The site on this target, a bacterial protein containing the domain of outer membrane protein assembly factor BamE, posed a problem of mixed chemistry. Its strands and neighboring loops presented aliphatic and aromatic side chains alongside lysines and small polar groups. A binder had to cover the greasy parts without stranding charges or hydrogen-bonding groups away from water.

The target sequence was: MVSTLTILTFYPSCTTAQDDEILMLQKKISELENRIKELEGILMIYKEPEKILSETGQGWQNKKNWRSLKPGMTEEQVRAVLGEPIKRINGIKTLWYYPNIFSSYVSFDENGRLTMWNEP

The starting binder, a nanobody, was: QVQLQESGGGLVQPGGSLRLSCAASGSILYIYFMGWYRQAPGKQREQVATIFSDGDTLYADSVKGRFTISRDNAKNTVYLQMNSLKPEDTAVYYCNALAATSEDPLDNSWGQGTQVTVSS

Predicted complex (target, then binder):
């Protein structure tokens, strides 16, 4: 088996080995952080099926998720808890409709902050 | 408070048709949506058909192609035309509306229900 050649740069300018090593370590750290996030997602599937339902966009079907809502939440935070609404309604207020057993909605103010909702 | 009055339920043979009506009354300024939910014995209430302020509609998969929701905006009334009825459509049908009134910007109201029975 022939030894693989070491990484060579084509640049004629002087670059310290320490700077190159720092850059490679930073890339590796970022890669590892992404892999940790992936593994945490897999682990959640095994431990907490209700949490996985929320992340697959079906959280509005679980009563406990509605009770975790708080005034002032952003649209992204609400979407993370409940999932995408079945219908967005633009009227006097912006509403997100979810056809659960209580015909539930969430409402947002002009700044996109959660104001009111009806809990199942 | 919005009041919802259902009518048009009854007993019908499989393959038959019924037309439900729901009239909304009160100090209504704006209707975000109106529609129908149903609850069969021993089952949870489920969404059947909803019509939104922009005229868009949403049907449960089990009724698509058989049921049609429509509205008369001048009367604040919605209708559910139910064709090709099956025994599994047997349920109490509830009208539901989300409206803005002079007292409540998000009044989520329900009717008392009307029985639909599909039996040979």
């Amino acid at each position: 088996m022939v030894s693989t050649l070491t990484i060579l740069t084509f640049y004629p300018s002087c670059t310290t080995a320490q700077d190159d090593e720092i850059l490679m370590l930073q890339k590796k750290i970022s890669e590892l952080e992404n892999r940790i996030k992936e593994l945490e997602g897999i682990l959640m599937i095994y431990k907490e099926p209700e949490k996985i339902l929320s992340e697959t966009g079906q959280g509005w079907q679980n009563k406990k998720n509605w009770r975790s809502l708080k005034p002032g939440m952003t649209e992204e935070q609400v979407r993370a808890v409940l999932g995408e609404p079945i219908k967005r309604i633009n009227g006097i207020k912006t509403l997100w409709y979810y056809p659960n057993i209580f015909s539930s909605y969430v409402s947002f103010d002009e700044n996109g902050r959660l104001t009111m909702w009806n809990e199942p | 408070q919005v009041q919802l009055q259902e009518s048009g339920g009854g007993l019908v043979q499989p393959g038959g048709s019924l037309r439900l009506s729901c009239a909304a009354s009160g100090s209504i300024l704006y209707i975000y949506f109106m529609g129908w939910y149903r609850q069969a014995p021993g089952k949870q209430r489920e969404q059947v058909a909803t019509i939104f302020s922009d005229g868009d509609t949403l049907y449960a998969d089990s009724v698509k192609g058989r049921f049609t929701i429509s509205r008369d905006n001048a009367k604040n009334t919605v209708y559910l035309q139910m064709n090709s009825l099956k025994p599994e459509d047997t349920a109490v049908y509830y009208c539901n509306a989300l409206a803005a009134t002079s007292e409540d910007p998000l009044d989520n109201s329900w009717g008392q229900g009307t029985q639909v029975t599909v039996s040979s």

Residues are numbered sequentially along each chain, not by an antibody scheme. All structures and outcomes here were computed, and none was tested in the laboratory. Each round altered the current lead, initially the starting nanobody, and was compared with it.

## Round 1: Y32F

The change Y32F, in CDR1, was favored by the calculation, and the variant became the current lead. The tyrosine had rested against target I89, G91 and L95 and hydrogen-bonded to the backbone of target K93. Phenylalanine gave up that bond and the G91 contact, kept I89 and L95, and added packing on target I92 and K93. Nearby, binder Y30 also let go of target G91. A plain ring may have suited this largely nonpolar patch better than one whose hydroxyl needed a partner.

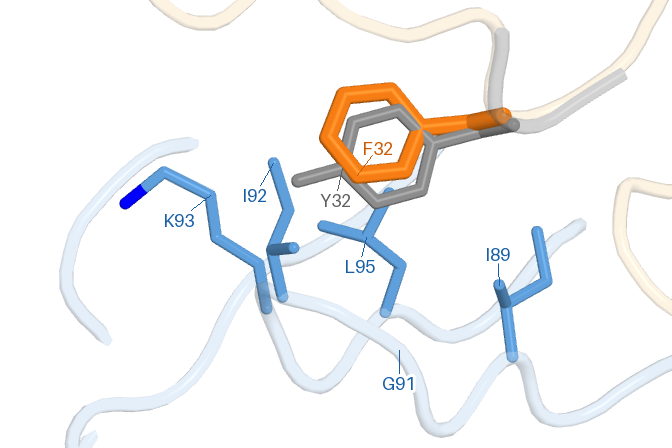
Y32F beside target I89, G91, I92, K93 and L95, with the old side chain in gray, the new one in orange and target residues in blue, as in all the close-ups. Dashes in these pictures mark polar contacts in a single prediction; some don't hold up in repeat predictions, and the text doesn't count them.

## Round 2: F33P

F33P, next along CDR1, was expected to hurt badly. The phenylalanine had covered target I89 and Y97, whereas the proline variant could not be placed reliably on the target. Proline removes both the ring and the backbone NH and restricts the chain, so lost packing or a distorted loop could have been responsible.

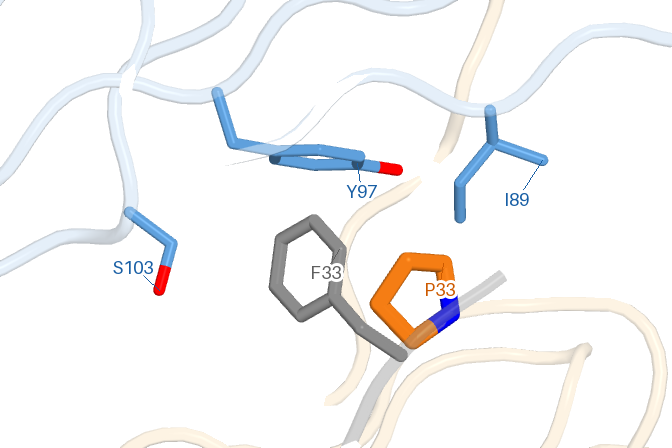
F33P with target I89, Y97 and S103.

## Round 3: F52E

With F52E in CDR2, the nanobody was far less likely to bind, by the model. F52 had lain across target K87, I89 and Y97, and without it no dependable complex emerged. Glutamate might in principle pair with the lysine, but it offers little to isoleucine or a tyrosine ring, and burying its charge there would probably be costly.

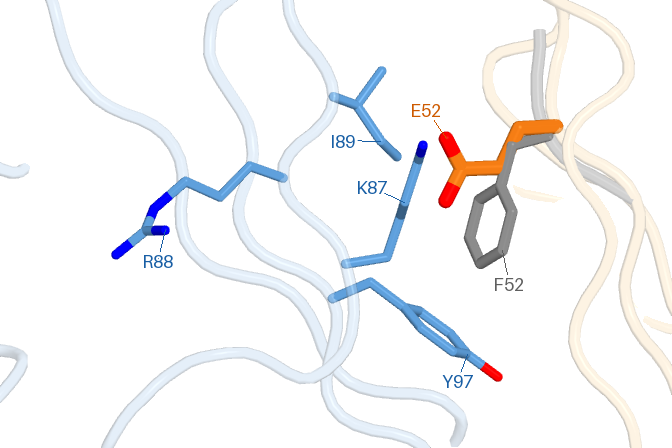
F52E laid onto the lead's pose, near target K87, R88, I89 and Y97.

## Round 4: D56F

The calculation strongly disfavored D56F, also in CDR2. The aspartate had sat against target K87 and formed a salt bridge with it, while the variant's position on the target was uncertain. A phenyl ring can lie along a lysine's carbon chain but cannot neutralize its tip, which suggested that the charge mattered.

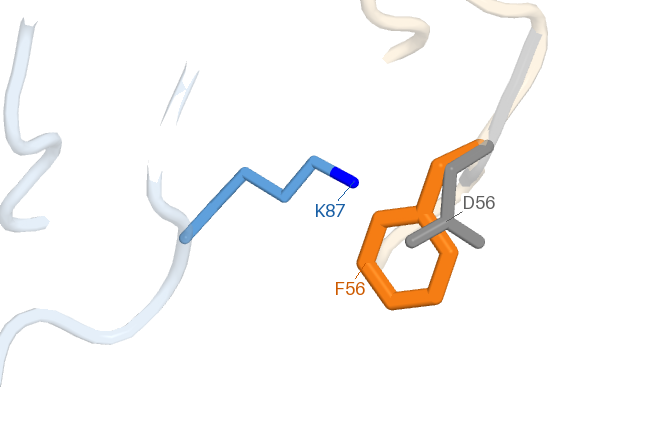
D56F laid onto the lead's pose, next to target K87.

## Round 5: L98R

L98R, in CDR3, was expected to hurt severely. Leucine had nestled against target Y105, and the arginine variant yielded no trustworthy binding geometry. A long, charged side chain was plausibly hard to accommodate on this aromatic part of the strands.

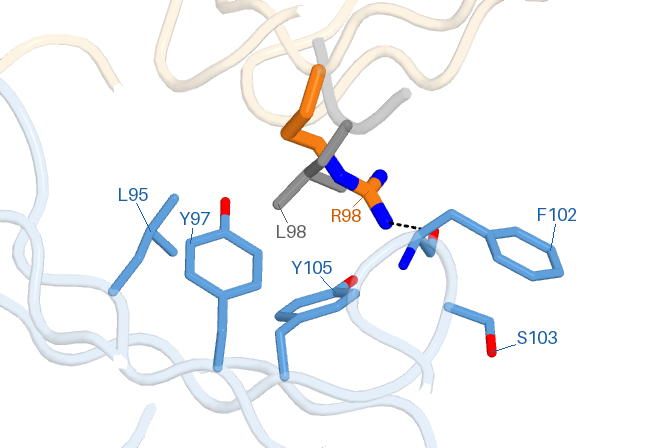
L98R among target L95, Y97, F102, S103 and Y105.

## Round 6: S53D

The CDR2 change S53D made binding more likely, by the model, and joined Y32F in the current lead. Serine had only grazed target I89, and aspartate brushed I89 and G91. Such faint contacts did not explain the gain. Extra negative charge near a lysine-bearing surface was one possibility, although no new salt bridge appeared.

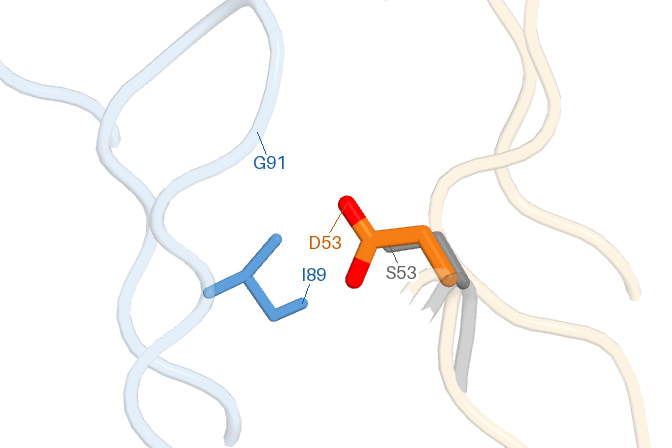
S53D near target I89 and G91.

## Round 7: L98I

L98I, in CDR3, was heavily disfavored by the calculation. Isoleucine leaned on target Y105 just as leucine had. Elsewhere, binder Y30 regained target G91, and binder N108 lost its hydrogen bond to the backbone of target S103. Moving the side-chain branch closer to the backbone may have nudged CDR3, but the contacts gave no clear reason for so large a penalty.

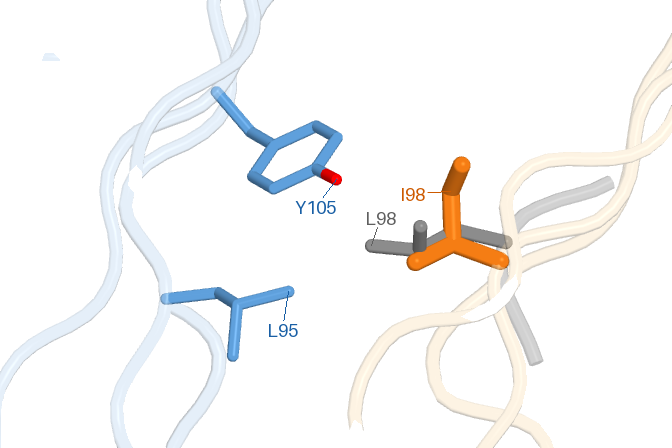
L98I beside target L95 and Y105.

## Round 8: D53S, T101I and E103S

Combining D53S in CDR2 with T101I and E103S in CDR3 left predicted binding about the same, and the lead was kept. Back as serine, position 53 only skimmed target I89, and binder positions 101 and 103 had no lasting contact before or after. Target M116 traded binder L106 for P105, binder Q44 reached target I101, and binder F33 slipped off target I89. Either the CDR3 changes offset the loss of D53, or its benefit depended on context.

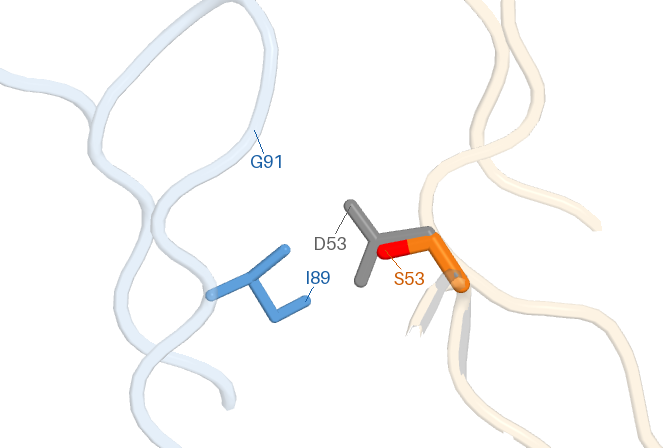
D53S near target I89 and G91.

## Round 9: N108T

N108T, in CDR3, was expected neither to help nor to hurt, and was not adopted. Asparagine had hydrogen-bonded to the backbone of target S103, while the shorter threonine made only glancing contact with target Y105. That bond therefore seemed dispensable, and its loss was a poor explanation for round 7.

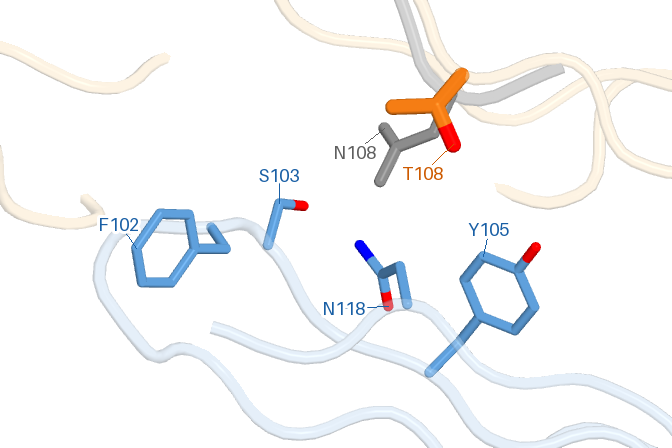
N108T with target F102, S103, Y105 and N118.

## Round 10: F32Q, F33H and P105V

F32Q and F33H in CDR1, together with P105V in CDR3, made the design much less likely to bind, by the model. The phenylalanines had between them covered target I89, I92, K93, L95 and Y97, while the proline had just grazed K93. The variant found no convincing placement. More polar side chains over that greasy surface were a reasonable suspect, but no single change could be blamed.

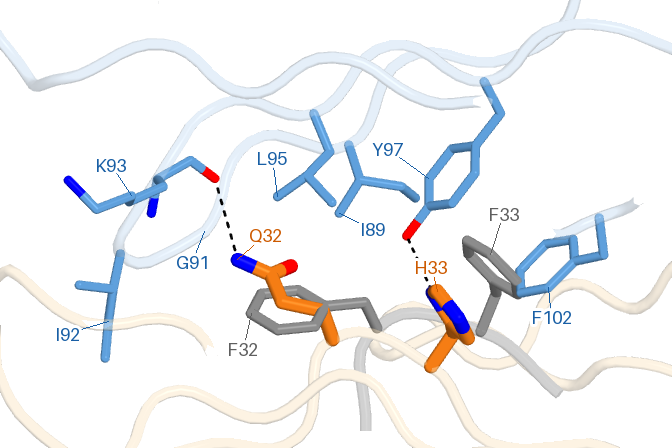
F32Q and F33H with target I89, G91, I92, K93, L95, Y97 and F102.

## Round 11: F52N

F52N, in CDR2, was strongly disfavored by the calculation. In place of a ring spanning target K87, I89 and Y97 came a short amide, and the model could no longer settle on a complex. Since asparagine is neutral, glutamate's charge was unlikely to have been the whole problem in round 3.

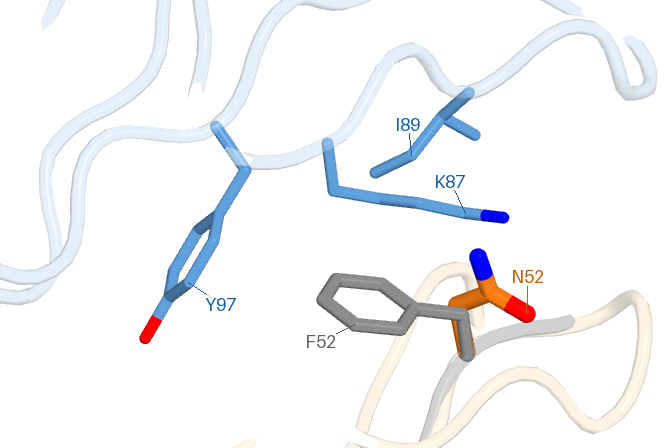
F52N laid onto the lead's pose, near target K87, I89 and Y97.

## Round 12: D53N, L58F and L106S

Together, D53N and L58F in CDR2 and L106S in CDR3 were expected to hurt a great deal. N53 gained a hydrogen bond to the backbone of target N90, while F58 kept target I86 but lost Y97. L106 had spread over target K93, L95, Y105 and M116, whereas serine kept the M116 packing and hydrogen-bonded to K93.

The rest of the interface shifted too. Binder Q47 moved from target P99 to Y97, and around target S103, binder Y37 gained a backbone hydrogen bond while N108 and W110 lost their contacts. New polar bonds apparently did not make up for lost nonpolar packing, though the changes could not be judged separately.

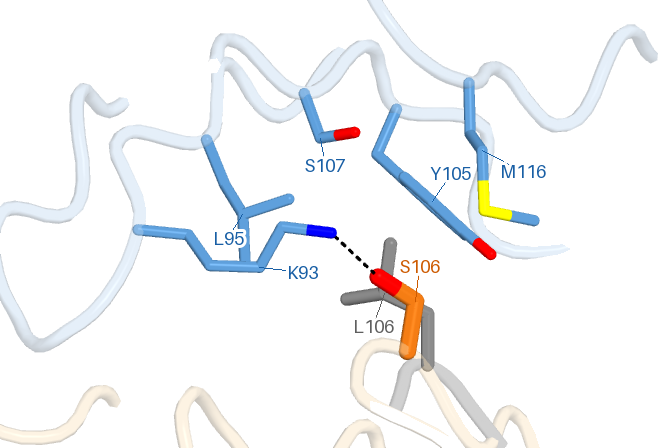
L106S with target K93, L95, Y105, S107 and M116.

## Round 13: D56W

D56W, in CDR2, left the nanobody less likely to bind, by the model. Tryptophan still lay against target K87 but could not form the salt bridge. Binder Y37 also lost a hydrogen bond to target S103, and binder Q44 picked up target I101. The penalty was milder than with phenylalanine, yet both results suggested that a ring was no substitute for the carboxylate.

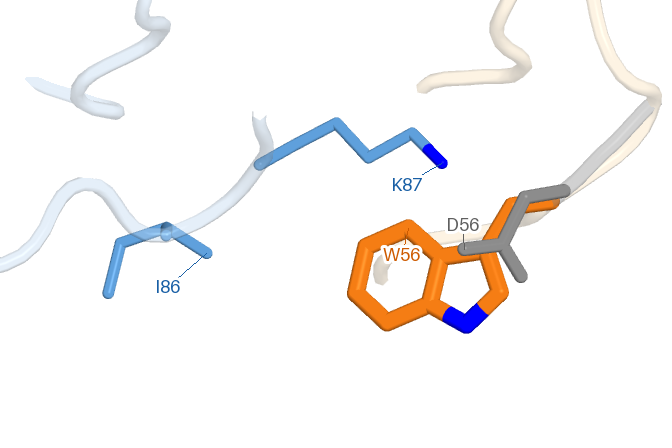
D56W beside target I86 and K87.

## Round 14: F52Q

For F52Q in CDR2, the calculation was again strongly unfavorable. The ring's contacts with target K87, I89 and Y97 gave way to an unresolved binding mode. Glutamine reaches farther than asparagine and lacks glutamate's charge, so the simplest inference from all three was that this spot needed a broad nonpolar face.

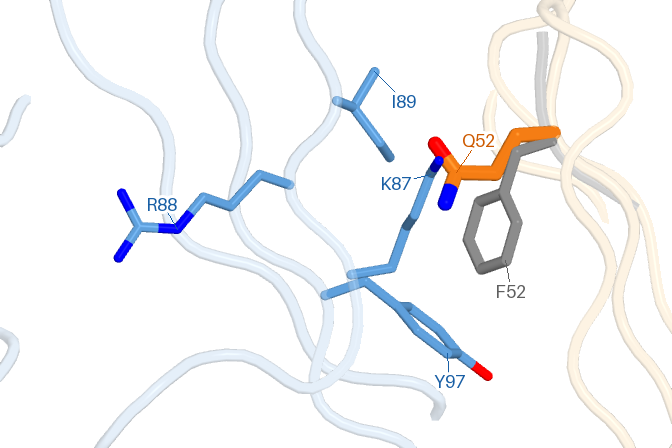
F52Q laid onto the lead's pose, near target K87, R88, I89 and Y97.

## Round 15: Y30F

The CDR1 change Y30F was expected to hurt considerably. Both rings rested on target I92, and no other contact changed, so the contacts left the result unexplained. The hydroxyl may have mattered for solvation or loop shape. The same substitution had been favored at position 32, a reminder that its effect depends on the surroundings.

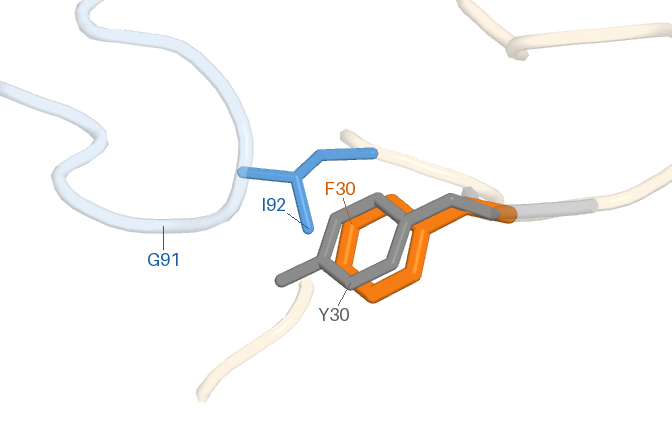
Y30F next to target G91 and I92.

## Round 16: N96H

N96H, at the base of CDR3, was disfavored by the calculation. Histidine preserved the hydrogen bond to target S103 and added packing against it. Binder Y37 gained a bond to that serine's backbone as binder N108 lost one, and binder Q44 met target I101. The bulkier ring may have crowded this polar cluster, despite making more contact.

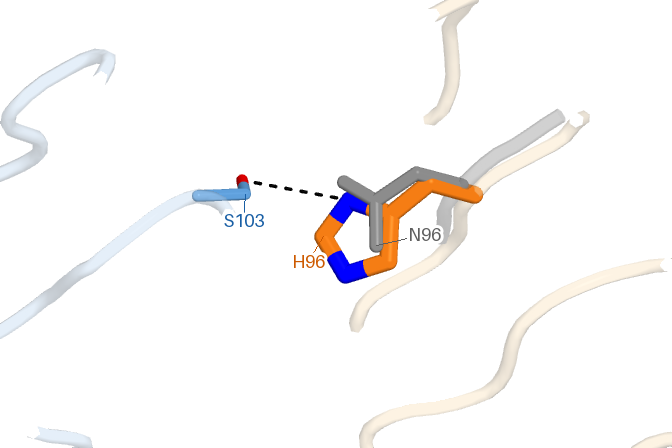
N96H beside target S103.

## Round 17: F33V

With F33V in CDR1, binding became far less likely, by the model. Valine held on to target Y97 but not I89. Binder T50 moved against target Y97 as binder L58 left it, and binder Y37 lost its hydrogen bond to the backbone of target N100. A short, branched side chain may have filled this space poorly and unsettled its neighbors.

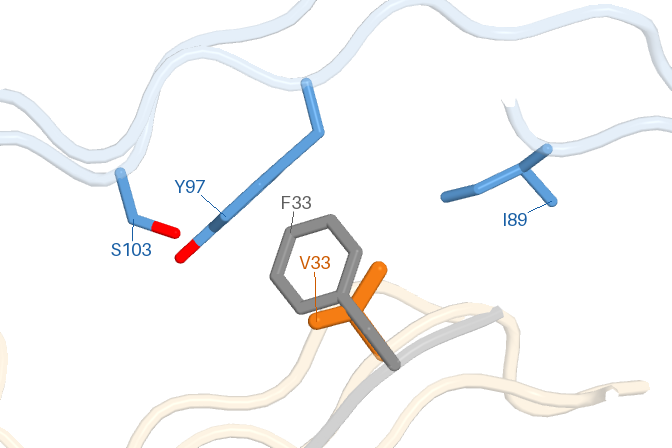
F33V with target I89, Y97 and S103.

## Round 18: F32W

F32W, in CDR1, was expected to hurt. Tryptophan retained target I89, K93 and L95 but lost I92. Binder Y30 also came off target I92 and binder F33 off target I89, while binder P105 settled on target K93. The larger ring seemed to displace its neighbors, making phenylalanine the best fit among the residues tried here.

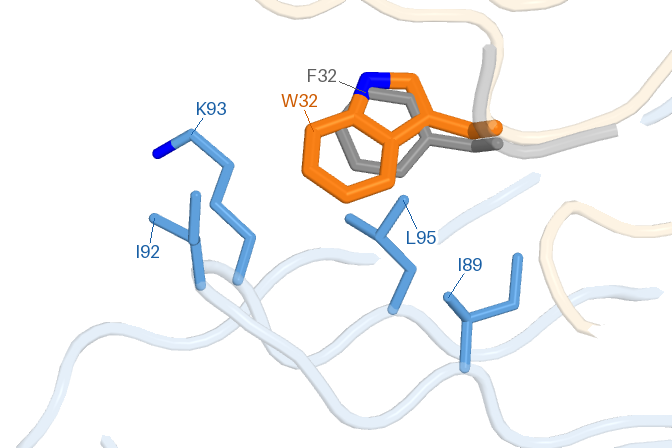
F32W among target I89, I92, K93 and L95.

## Round 19: F33M, L98I and P105K

The calculation favored F33M in CDR1 combined with L98I and P105K in CDR3, and this variant became the current lead. Methionine kept target Y97 but not I89, isoleucine now touched both target Y97 and Y105, and lysine lacked even the proline's light contact with target K93. Binder L29, Y30 and Q44 gained target I92, G91 and I101, respectively, while binder L58 left target Y97 and L106 left target K93.

L98I alone had been heavily disfavored, so its effect evidently depended on its companions. Flexible methionine may have made room for isoleucine at target Y97, though no change could be credited individually. Since M33 also missed target I89, that loss alone probably did not explain valine's poor result.

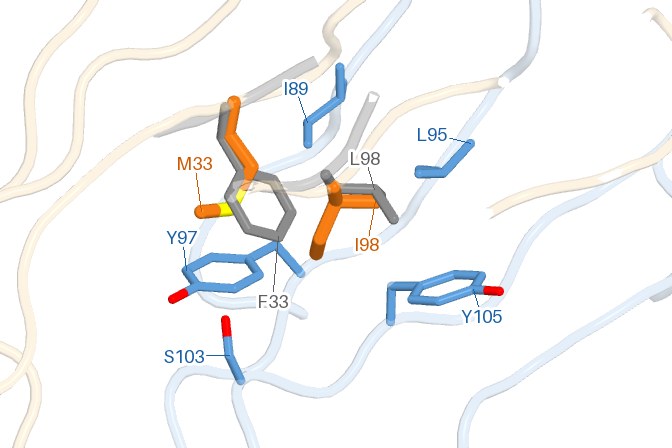
L98I and F33M with target I89, L95, Y97, S103 and Y105.

## What the predictions favored

The best design overall came from round 19 and carried Y32F, F33M, S53D, L98I and P105K. Its interface was modelled with confidence, and it was predicted to be far more likely to bind than the starting nanobody.

Its sequence was: QVQLQESGGGLVQPGGSLRLSCAASGSILYIFMMGWYRQAPGKQREQVATIFDDGDTLYADSVKGRFTISRDNAKNTVYLQMNSLKPEDTAVYYCNAIAATSEDKLDNSWGQGTQVTVSS

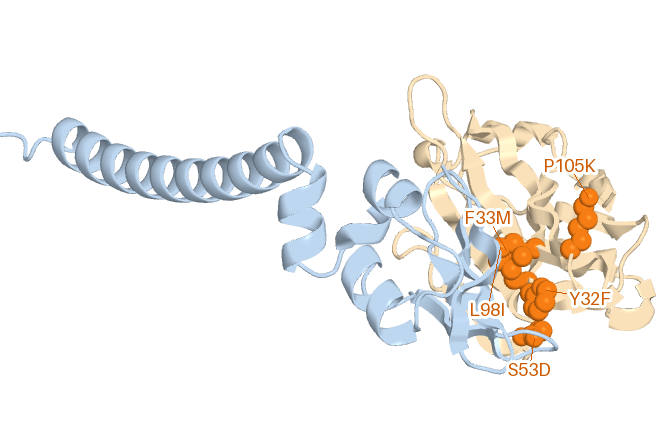
The final complex, with the target in pale blue, the binder in pale orange and side chains that differ from the start as orange spheres.

The predictions favored a nonpolar core over target I89, I92, L95, Y97 and Y105. In the binder, that meant phenylalanine at 32 and 52, and either F33 with L98 or M33 with I98, the latter pair tested only alongside K105. Tyrosine was preferred at 30. L106 covered target L95, Y105 and M116, although its contribution was never isolated.

Around that core, the model favored acidic partners for target K87, supplied by binder D54 and D56, with more tentative support for aspartate at 53. Target S103 suited a compact hydrogen-bonding partner at binder position 96. Framework residues Y37, Q44, R45, Q47 and W110 held the target loop from P99 to S103 but were never varied, while binder position 108 tolerated threonine.

The calculations argued against polar residues at binder position 52, proline or valine at 33, arginine at 98, rings in place of D56, and extra bulk at 32 or 96. Throughout, they appeared to reward side chains that fitted together more than any added hydrogen bond.